# Varying an antibody against a Bacteroidaceae DUF4248 protein

The antibody Fv studied here covers a patch of helices and loops on a DUF4248 domain-containing protein from Bacteroidaceae. The patch includes a helix bearing lysine, arginine and tryptophan, a proline-containing loop, and the C-terminal tail.

Target sequence: MKELIEEKKFEMRAYDKVELALLYCPGRSAESALKTLMRWIKQCQPLMQALGGIGYNVRRHRFLRQEVEQIVRHLGEP

Starting antibody: VH: QVQLQESGPGLVKPSETLSLTCTVSGFSVSAFDWHWVRQAPGKGLEWLGVIHKDGDTEYNTPFTSRLTISVDTSKNQFSLKLSSVTAADTAVYYCARHAPRALDHWGQGTLVTVSS VL: EIVLTQSPDFQSVTPKEKVTITCRASQSVRKALHWYQQKPDQSPKLLIKHSSTLESGIPSRFSGSGSGTDFTLTINSLEAEDAATYYCQQSVTQILTFGQGTKLEIK

All structures and outcomes are computed, with no experiment behind them. Numbering is sequential along each chain, and residues without a heavy-chain or light-chain label belong to the target. Each mutant is built on and compared with the parent, the best design so far.

## Heavy-chain R101H + light-chain S28G

Heavy-chain Arg101 lies against the target's Tyr24, Trp40 and Pro78 and hydrogen-bonds to the backbone of Leu75 and Glu77. Light-chain Ser28 hydrogen-bonds to Glu7. Predicted binding deteriorates sharply versus the parent, and no reliable pose emerges. Histidine is probably too short to replace arginine, though neither swap is tested alone.

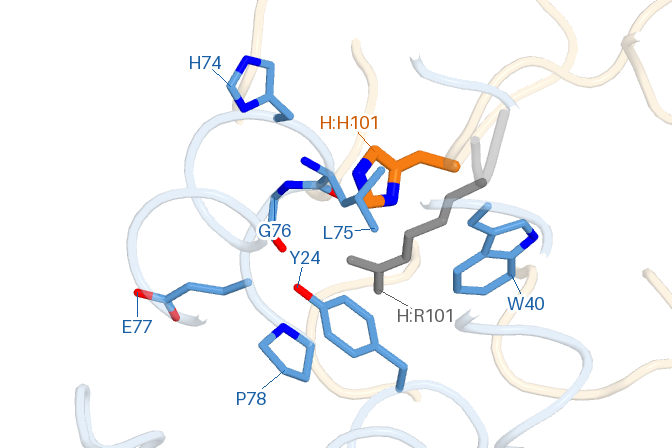
Heavy-chain R101H on the parent's pose, with the old side chain gray, the new one orange, and target residues including Tyr24 and Trp40 blue. These views use one predicted model apiece and draw its polar contacts as dashes; the discussion ignores those that don't recur across predictions.

## Heavy-chain H98W + light-chain R30M

Heavy-chain His98 touches Trp40, while light-chain Arg30 forms a salt bridge with Glu7 and contacts Leu23 and Pro78. This mutant's modelled binding is far weaker than the parent's, and its placement is uncertain. Tryptophan may crowd the site, and methionine lacks arginine's charge.

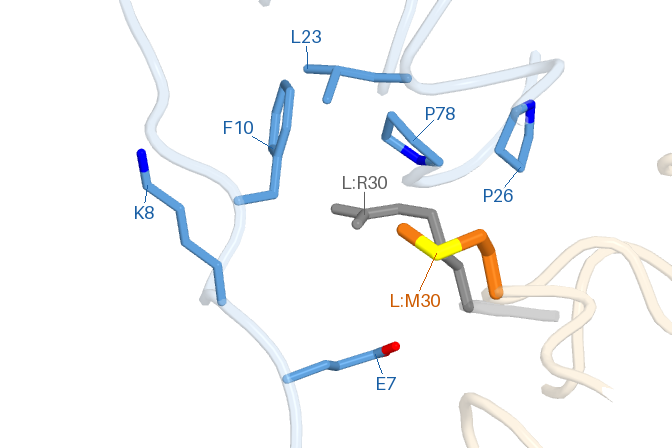
Light-chain R30M near Glu7, Leu23 and Pro78.

## Heavy-chain A31N + light-chain R30H + K31Y

Besides light-chain Arg30, these swaps replace heavy-chain Ala31, which grazes Gln43, and light-chain Lys31, which touches Glu77 and shares a backbone hydrogen bond with Pro78. Should they be adopted, the target is expected to be held far more weakly. No dependable structure results, but losing two positive charges near target glutamates is a plausible cause.

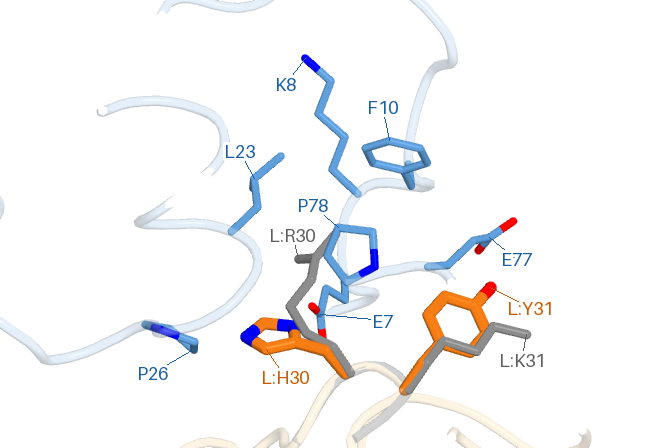
Light-chain R30H + K31Y on the parent's pose, near Glu7, Glu77 and Pro78.

## Light-chain R30G + T93G

Light-chain Arg30 pairs with Glu7, and the backbone of light-chain Thr93 hydrogen-bonds to Arg28. Computed binding after these swaps is worse than the parent's, with the pose unresolved. The glycines remove both side chains and may loosen their loops.

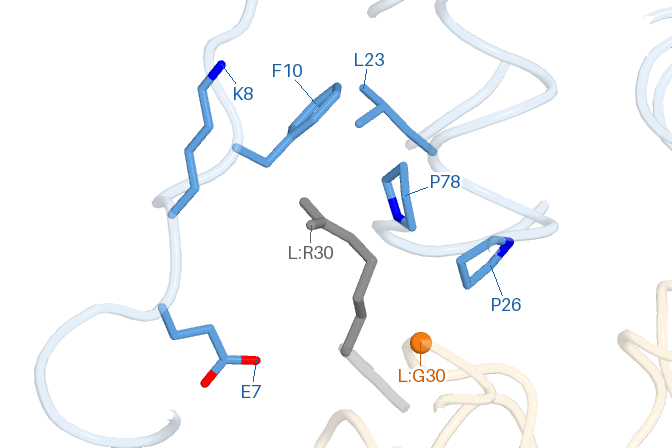
Light-chain R30G beside Glu7, Leu23 and Pro78.

## Heavy-chain H52D + light-chain V92Y + Q94E

Heavy-chain His52 hydrogen-bonds to Arg39, light-chain Val92 touches Pro26, and light-chain Gln94 rests against Arg28. The swaps have essentially no effect on predicted binding, so the parent stays. Light-chain Glu94 gains a salt bridge to Arg28 and light-chain Tyr92 still meets Pro26, but heavy-chain Asp52 hardly reaches Arg39. Gains and losses may cancel.

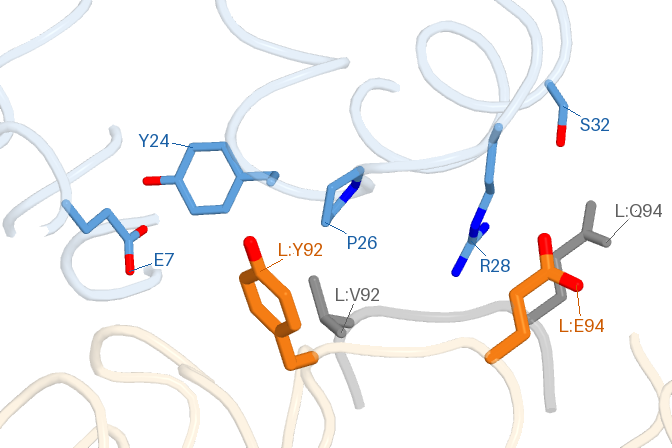
Light-chain V92Y + Q94E beside Pro26 and Arg28.

## Heavy-chain D33E + light-chain R30Y + Q94W

Heavy-chain Asp33 forms a salt bridge with Arg39 and a hydrogen bond with Gln43. Light-chain Arg30 and Gln94 meet Glu7 and Arg28, respectively. Modelled binding falls far below the parent's, leaving no trustworthy pose. The longer glutamate may misplace its charge, and the aromatics may suit their charged neighbours poorly.

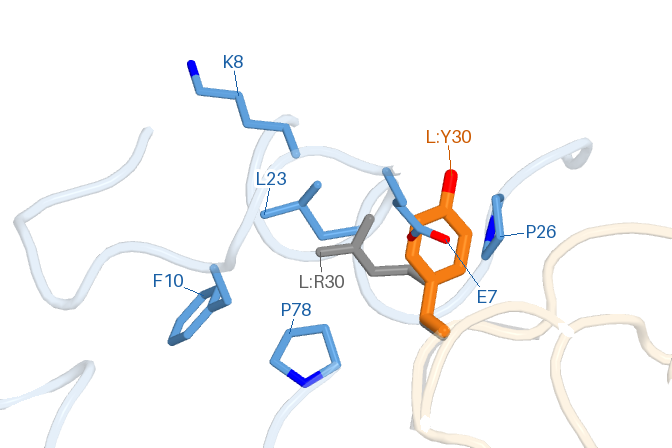
Light-chain R30Y on the parent's pose, near Glu7 and Pro78.

## Heavy-chain H98N + P100D + light-chain S28G

Heavy-chain His98 and Pro100 both contact Trp40, the proline also touches Leu75, and light-chain Ser28 bonds to Glu7. This mutant's predicted binding is much weaker than the parent's. Its geometry is uncertain, but burying aspartate against hydrophobic residues would likely be costly.

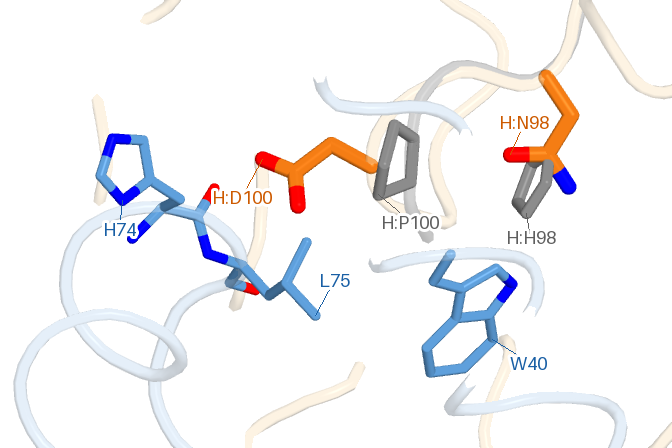
Heavy-chain H98N + P100D on the parent's pose, near Trp40, His74 and Leu75.

## Heavy-chain H98F + P100A

Heavy-chain His98 and Pro100, both against Trp40, change again. With these swaps, the target is predicted to be held far more tightly, and the mutant becomes the parent. Heavy-chain Phe98 meets Trp40, while heavy-chain Ala100 only brushes His74 and Leu75. Phenylalanine may offer a nonpolar ring of suitable size, or alanine may relax the loop; the contacts cannot settle which.

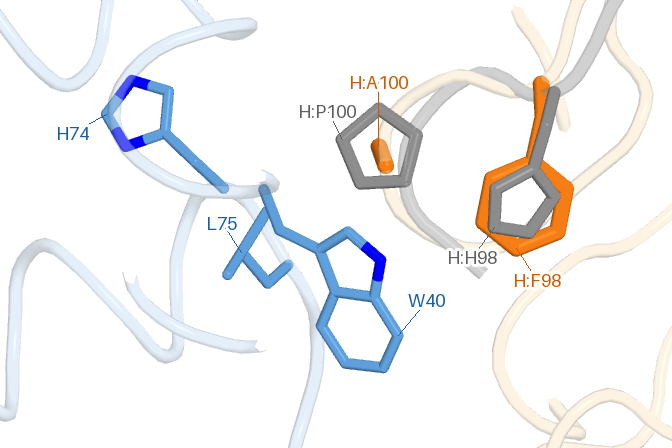
Heavy-chain H98F + P100A beside Trp40, His74 and Leu75.

## Heavy-chain D33Y + light-chain H50N

Heavy-chain Asp33 engages Arg39 and Gln43. Light-chain His50 lies along Leu75 and Gly76, bonding to the Leu75 backbone. Computed binding after the swaps is far worse than the parent's, without a credible pose. Tyrosine cannot form the salt bridge, and asparagine may cover the tail less well.

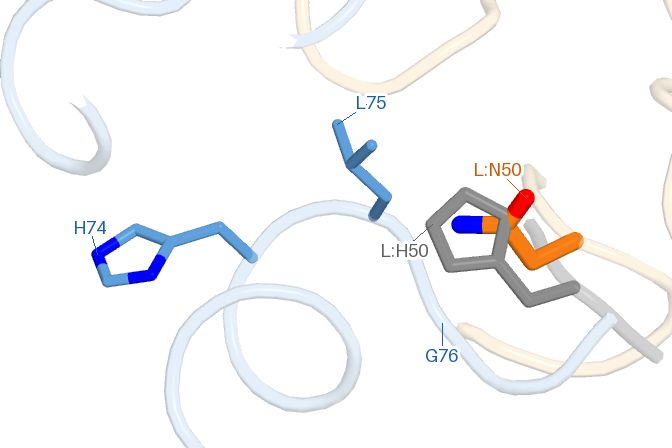
Light-chain H50N near His74, Leu75 and Gly76.

## Heavy-chain K53S + light-chain V92R

In this parent, heavy-chain Lys53 lies against Arg39, while light-chain Val92 touches Pro26 and bonds through its backbone to Arg28. The swaps improve predicted binding and are carried forward. Heavy-chain Ser53 hydrogen-bonds to Gln43, light-chain Arg92 keeps the Pro26 contact, and light-chain Arg30 gains bonds to the backbone of Lys8 and Pro78. Removing a positive charge beside Arg39 may contribute.

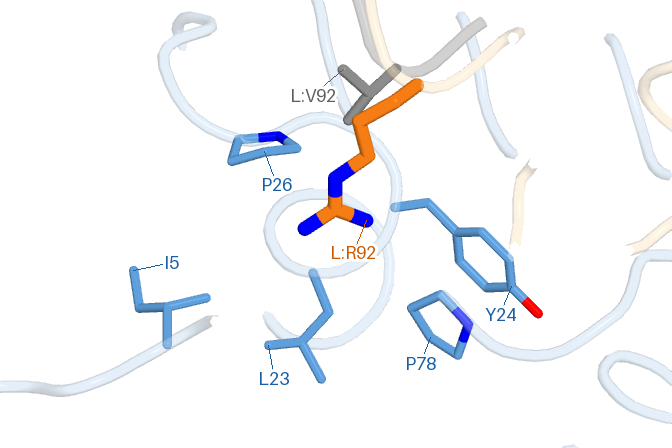
Light-chain V92R near Tyr24 and Pro26.

## Heavy-chain H52N + light-chain V29I

Heavy-chain His52 rests on Arg39; light-chain Val29 has no lasting target contact. Modelled binding holds steady, and the parent stays. Heavy-chain Asn52 still touches Arg39, which gains a salt bridge from heavy-chain Asp54, perhaps offset by light-chain His50 losing a bond to Gly76.

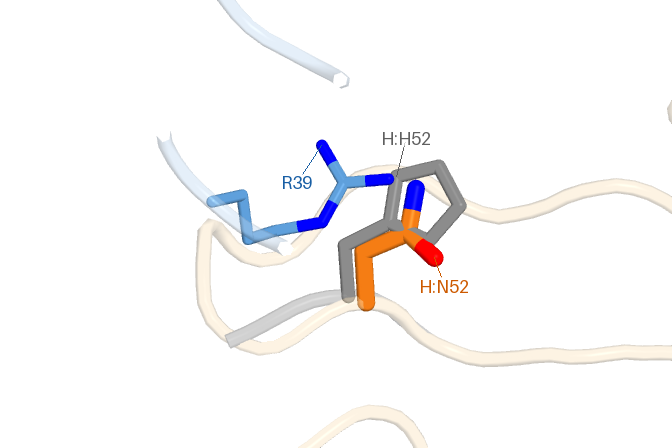
Heavy-chain H52N beside Arg39.

## Heavy-chain H52N + light-chain S52N

The same swap beside Arg39 now accompanies one at light-chain Ser52, which lacks a stable target contact. This mutant's predicted binding is on par with the parent's, so it is set aside. The heavy-chain Asp54 bridge to Arg39 reappears, apparently adding little overall.

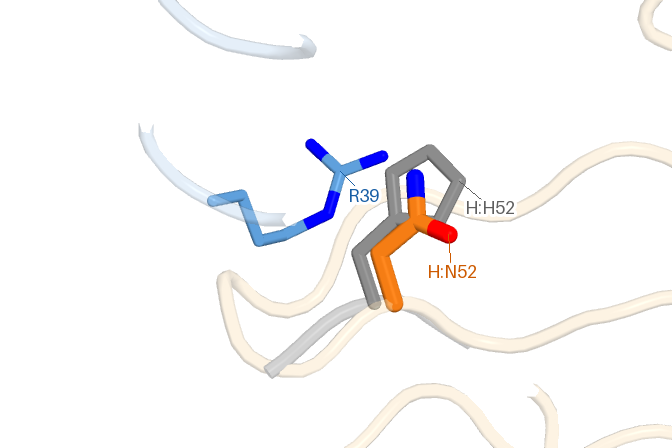
Heavy-chain H52N with the target's Arg39.

## Heavy-chain D33Q + light-chain H50Y

Heavy-chain Asp33 pairs with Arg39, and light-chain His50 bonds to the backbone of Leu75 and Gly76. Should both be swapped, the target is expected to be held far more weakly. Heavy-chain Gln33 keeps the Gln43 bond but loses Arg39, while light-chain Tyr50 covers the tail without hydrogen-bonding. Salt bridges to Lys35 and Glu77 also vanish. Packing apparently cannot replace these polar links.

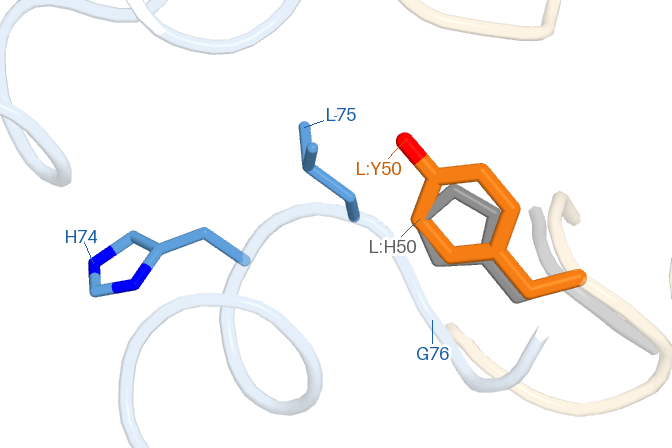
Light-chain H50Y beside His74, Leu75 and Gly76.

## Light-chain S28R + K31H

Light-chain Ser28 makes no consistent contact in this parent, while light-chain Lys31 forms a salt bridge with Glu77. Computed binding after the swaps roughly matches the parent's, and neither is kept. Light-chain Arg28 bridges to Glu7 while light-chain His31 merely touches Glu77, plausibly an even trade.

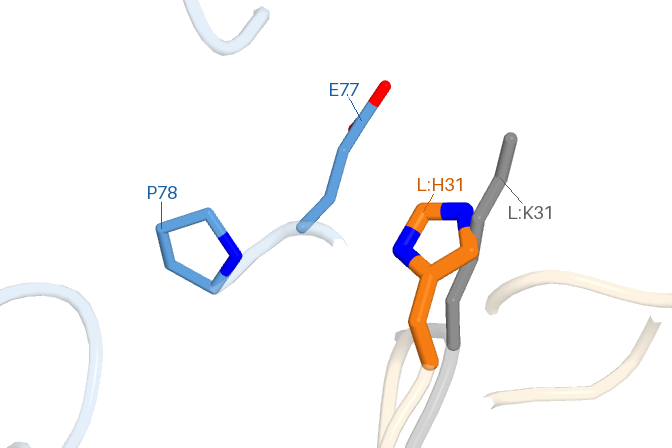
Light-chain K31H near Glu77 and Pro78.

## Heavy-chain A99L + L103F + light-chain R92Y

Heavy-chain Ala99 and Leu103 have no persistent target contacts, and light-chain Arg92 touches Pro26. The swaps strengthen predicted binding, giving a new parent. Heavy-chain Leu99 reaches Gln43 and Cys44, heavy-chain Phe103 stays out of steady contact, and light-chain Tyr92 rests on Pro26. Leucine's added packing is a possible explanation, although no mutant isolates it.

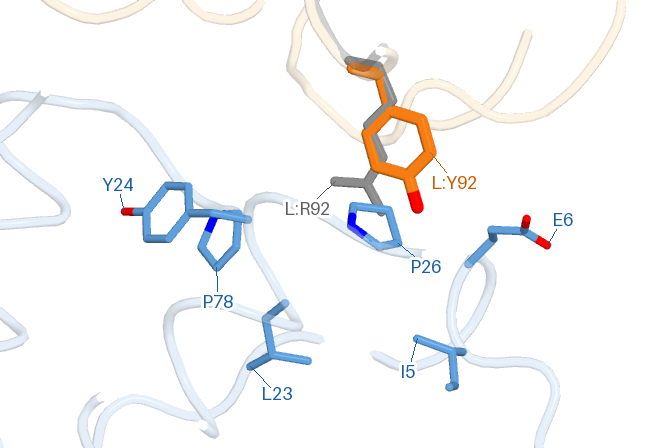
Light-chain R92Y near Tyr24 and Pro26.

## Heavy-chain A31L + H52L

Heavy-chain Ala31 skims Gln43, and heavy-chain His52 touches and hydrogen-bonds to Arg39. Modelled binding stays level with the parent, which is retained. Heavy-chain Leu31 adds no firm contact, and heavy-chain Leu52 keeps only the packing, suggesting that this hydrogen bond is dispensable.

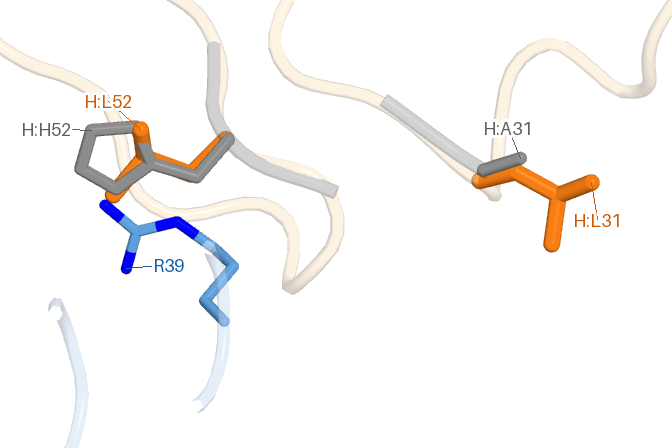
Heavy-chain A31L + H52L with Arg39.

## Heavy-chain H52L + light-chain Q94E

Heavy-chain His52 bonds to Arg39, and light-chain Gln94 lies against Arg28. This mutant's predicted binding is about equal to the parent's, so the parent stands. Heavy-chain Leu52 touches Arg39, and light-chain Glu94 adds a salt bridge to Arg28, whose benefit may be spent on shedding water.

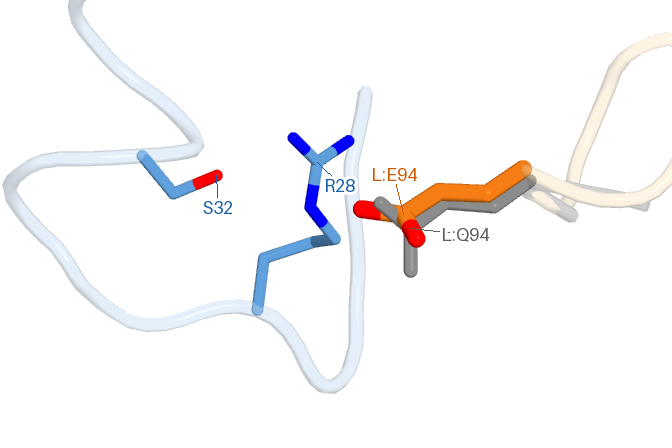
Light-chain Q94E beside Arg28 and Ser32.

## Heavy-chain K53S + H98F + A99L + P100A + L103F + light-chain V92Y

The best design overall carries these swaps, and its predicted binding is far better than the starting antibody's, with a confidently modelled interface.

Final antibody: VH: QVQLQESGPGLVKPSETLSLTCTVSGFSVSAFDWHWVRQAPGKGLEWLGVIHSDGDTEYNTPFTSRLTISVDTSKNQFSLKLSSVTAADTAVYYCARFLARAFDHWGQGTLVTVSS VL: EIVLTQSPDFQSVTPKEKVTITCRASQSVRKALHWYQQKPDQSPKLLIKHSSTLESGIPSRFSGSGSGTDFTLTINSLEAEDAATYYCQQSYTQILTFGQGTKLEIK

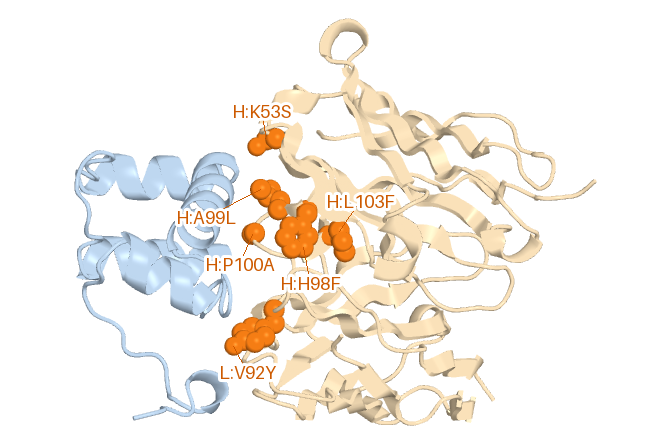
The final complex, with the target pale blue, the antibody pale orange, and side chains that differ from the start as orange spheres.

## What this target wants from a binder

Along the target's basic helix, the predictions favor acids: heavy-chain Asp33 against Arg39, and heavy-chain Asp54 and Asp56 against Lys35. They favor small, polar heavy-chain Ser53 and nonpolar heavy-chain Leu99 by Gln43. Near Trp40 they prefer the heavy-chain Phe98 and Ala100 pair, although neither is among the final design's main contacts.

The target's tail is held by hydrogen-bond donors to its backbone (heavy-chain Arg101, light-chain Arg30 and light-chain His50), with light-chain Lys31 pairing with Glu77. Light-chain Tyr92 and Gln94 cover the target's Pro26 and Arg28. Light-chain position 92 and heavy-chain position 52 accept varied side chains.

Because the swaps come in groups, individual blame is tentative. Still, the predictions argue against replacing heavy-chain Asp33 or those three donors, and against tryptophan or asparagine at heavy-chain position 98 or an acid at heavy-chain position 100. They show no clear reward for extra salt bridges.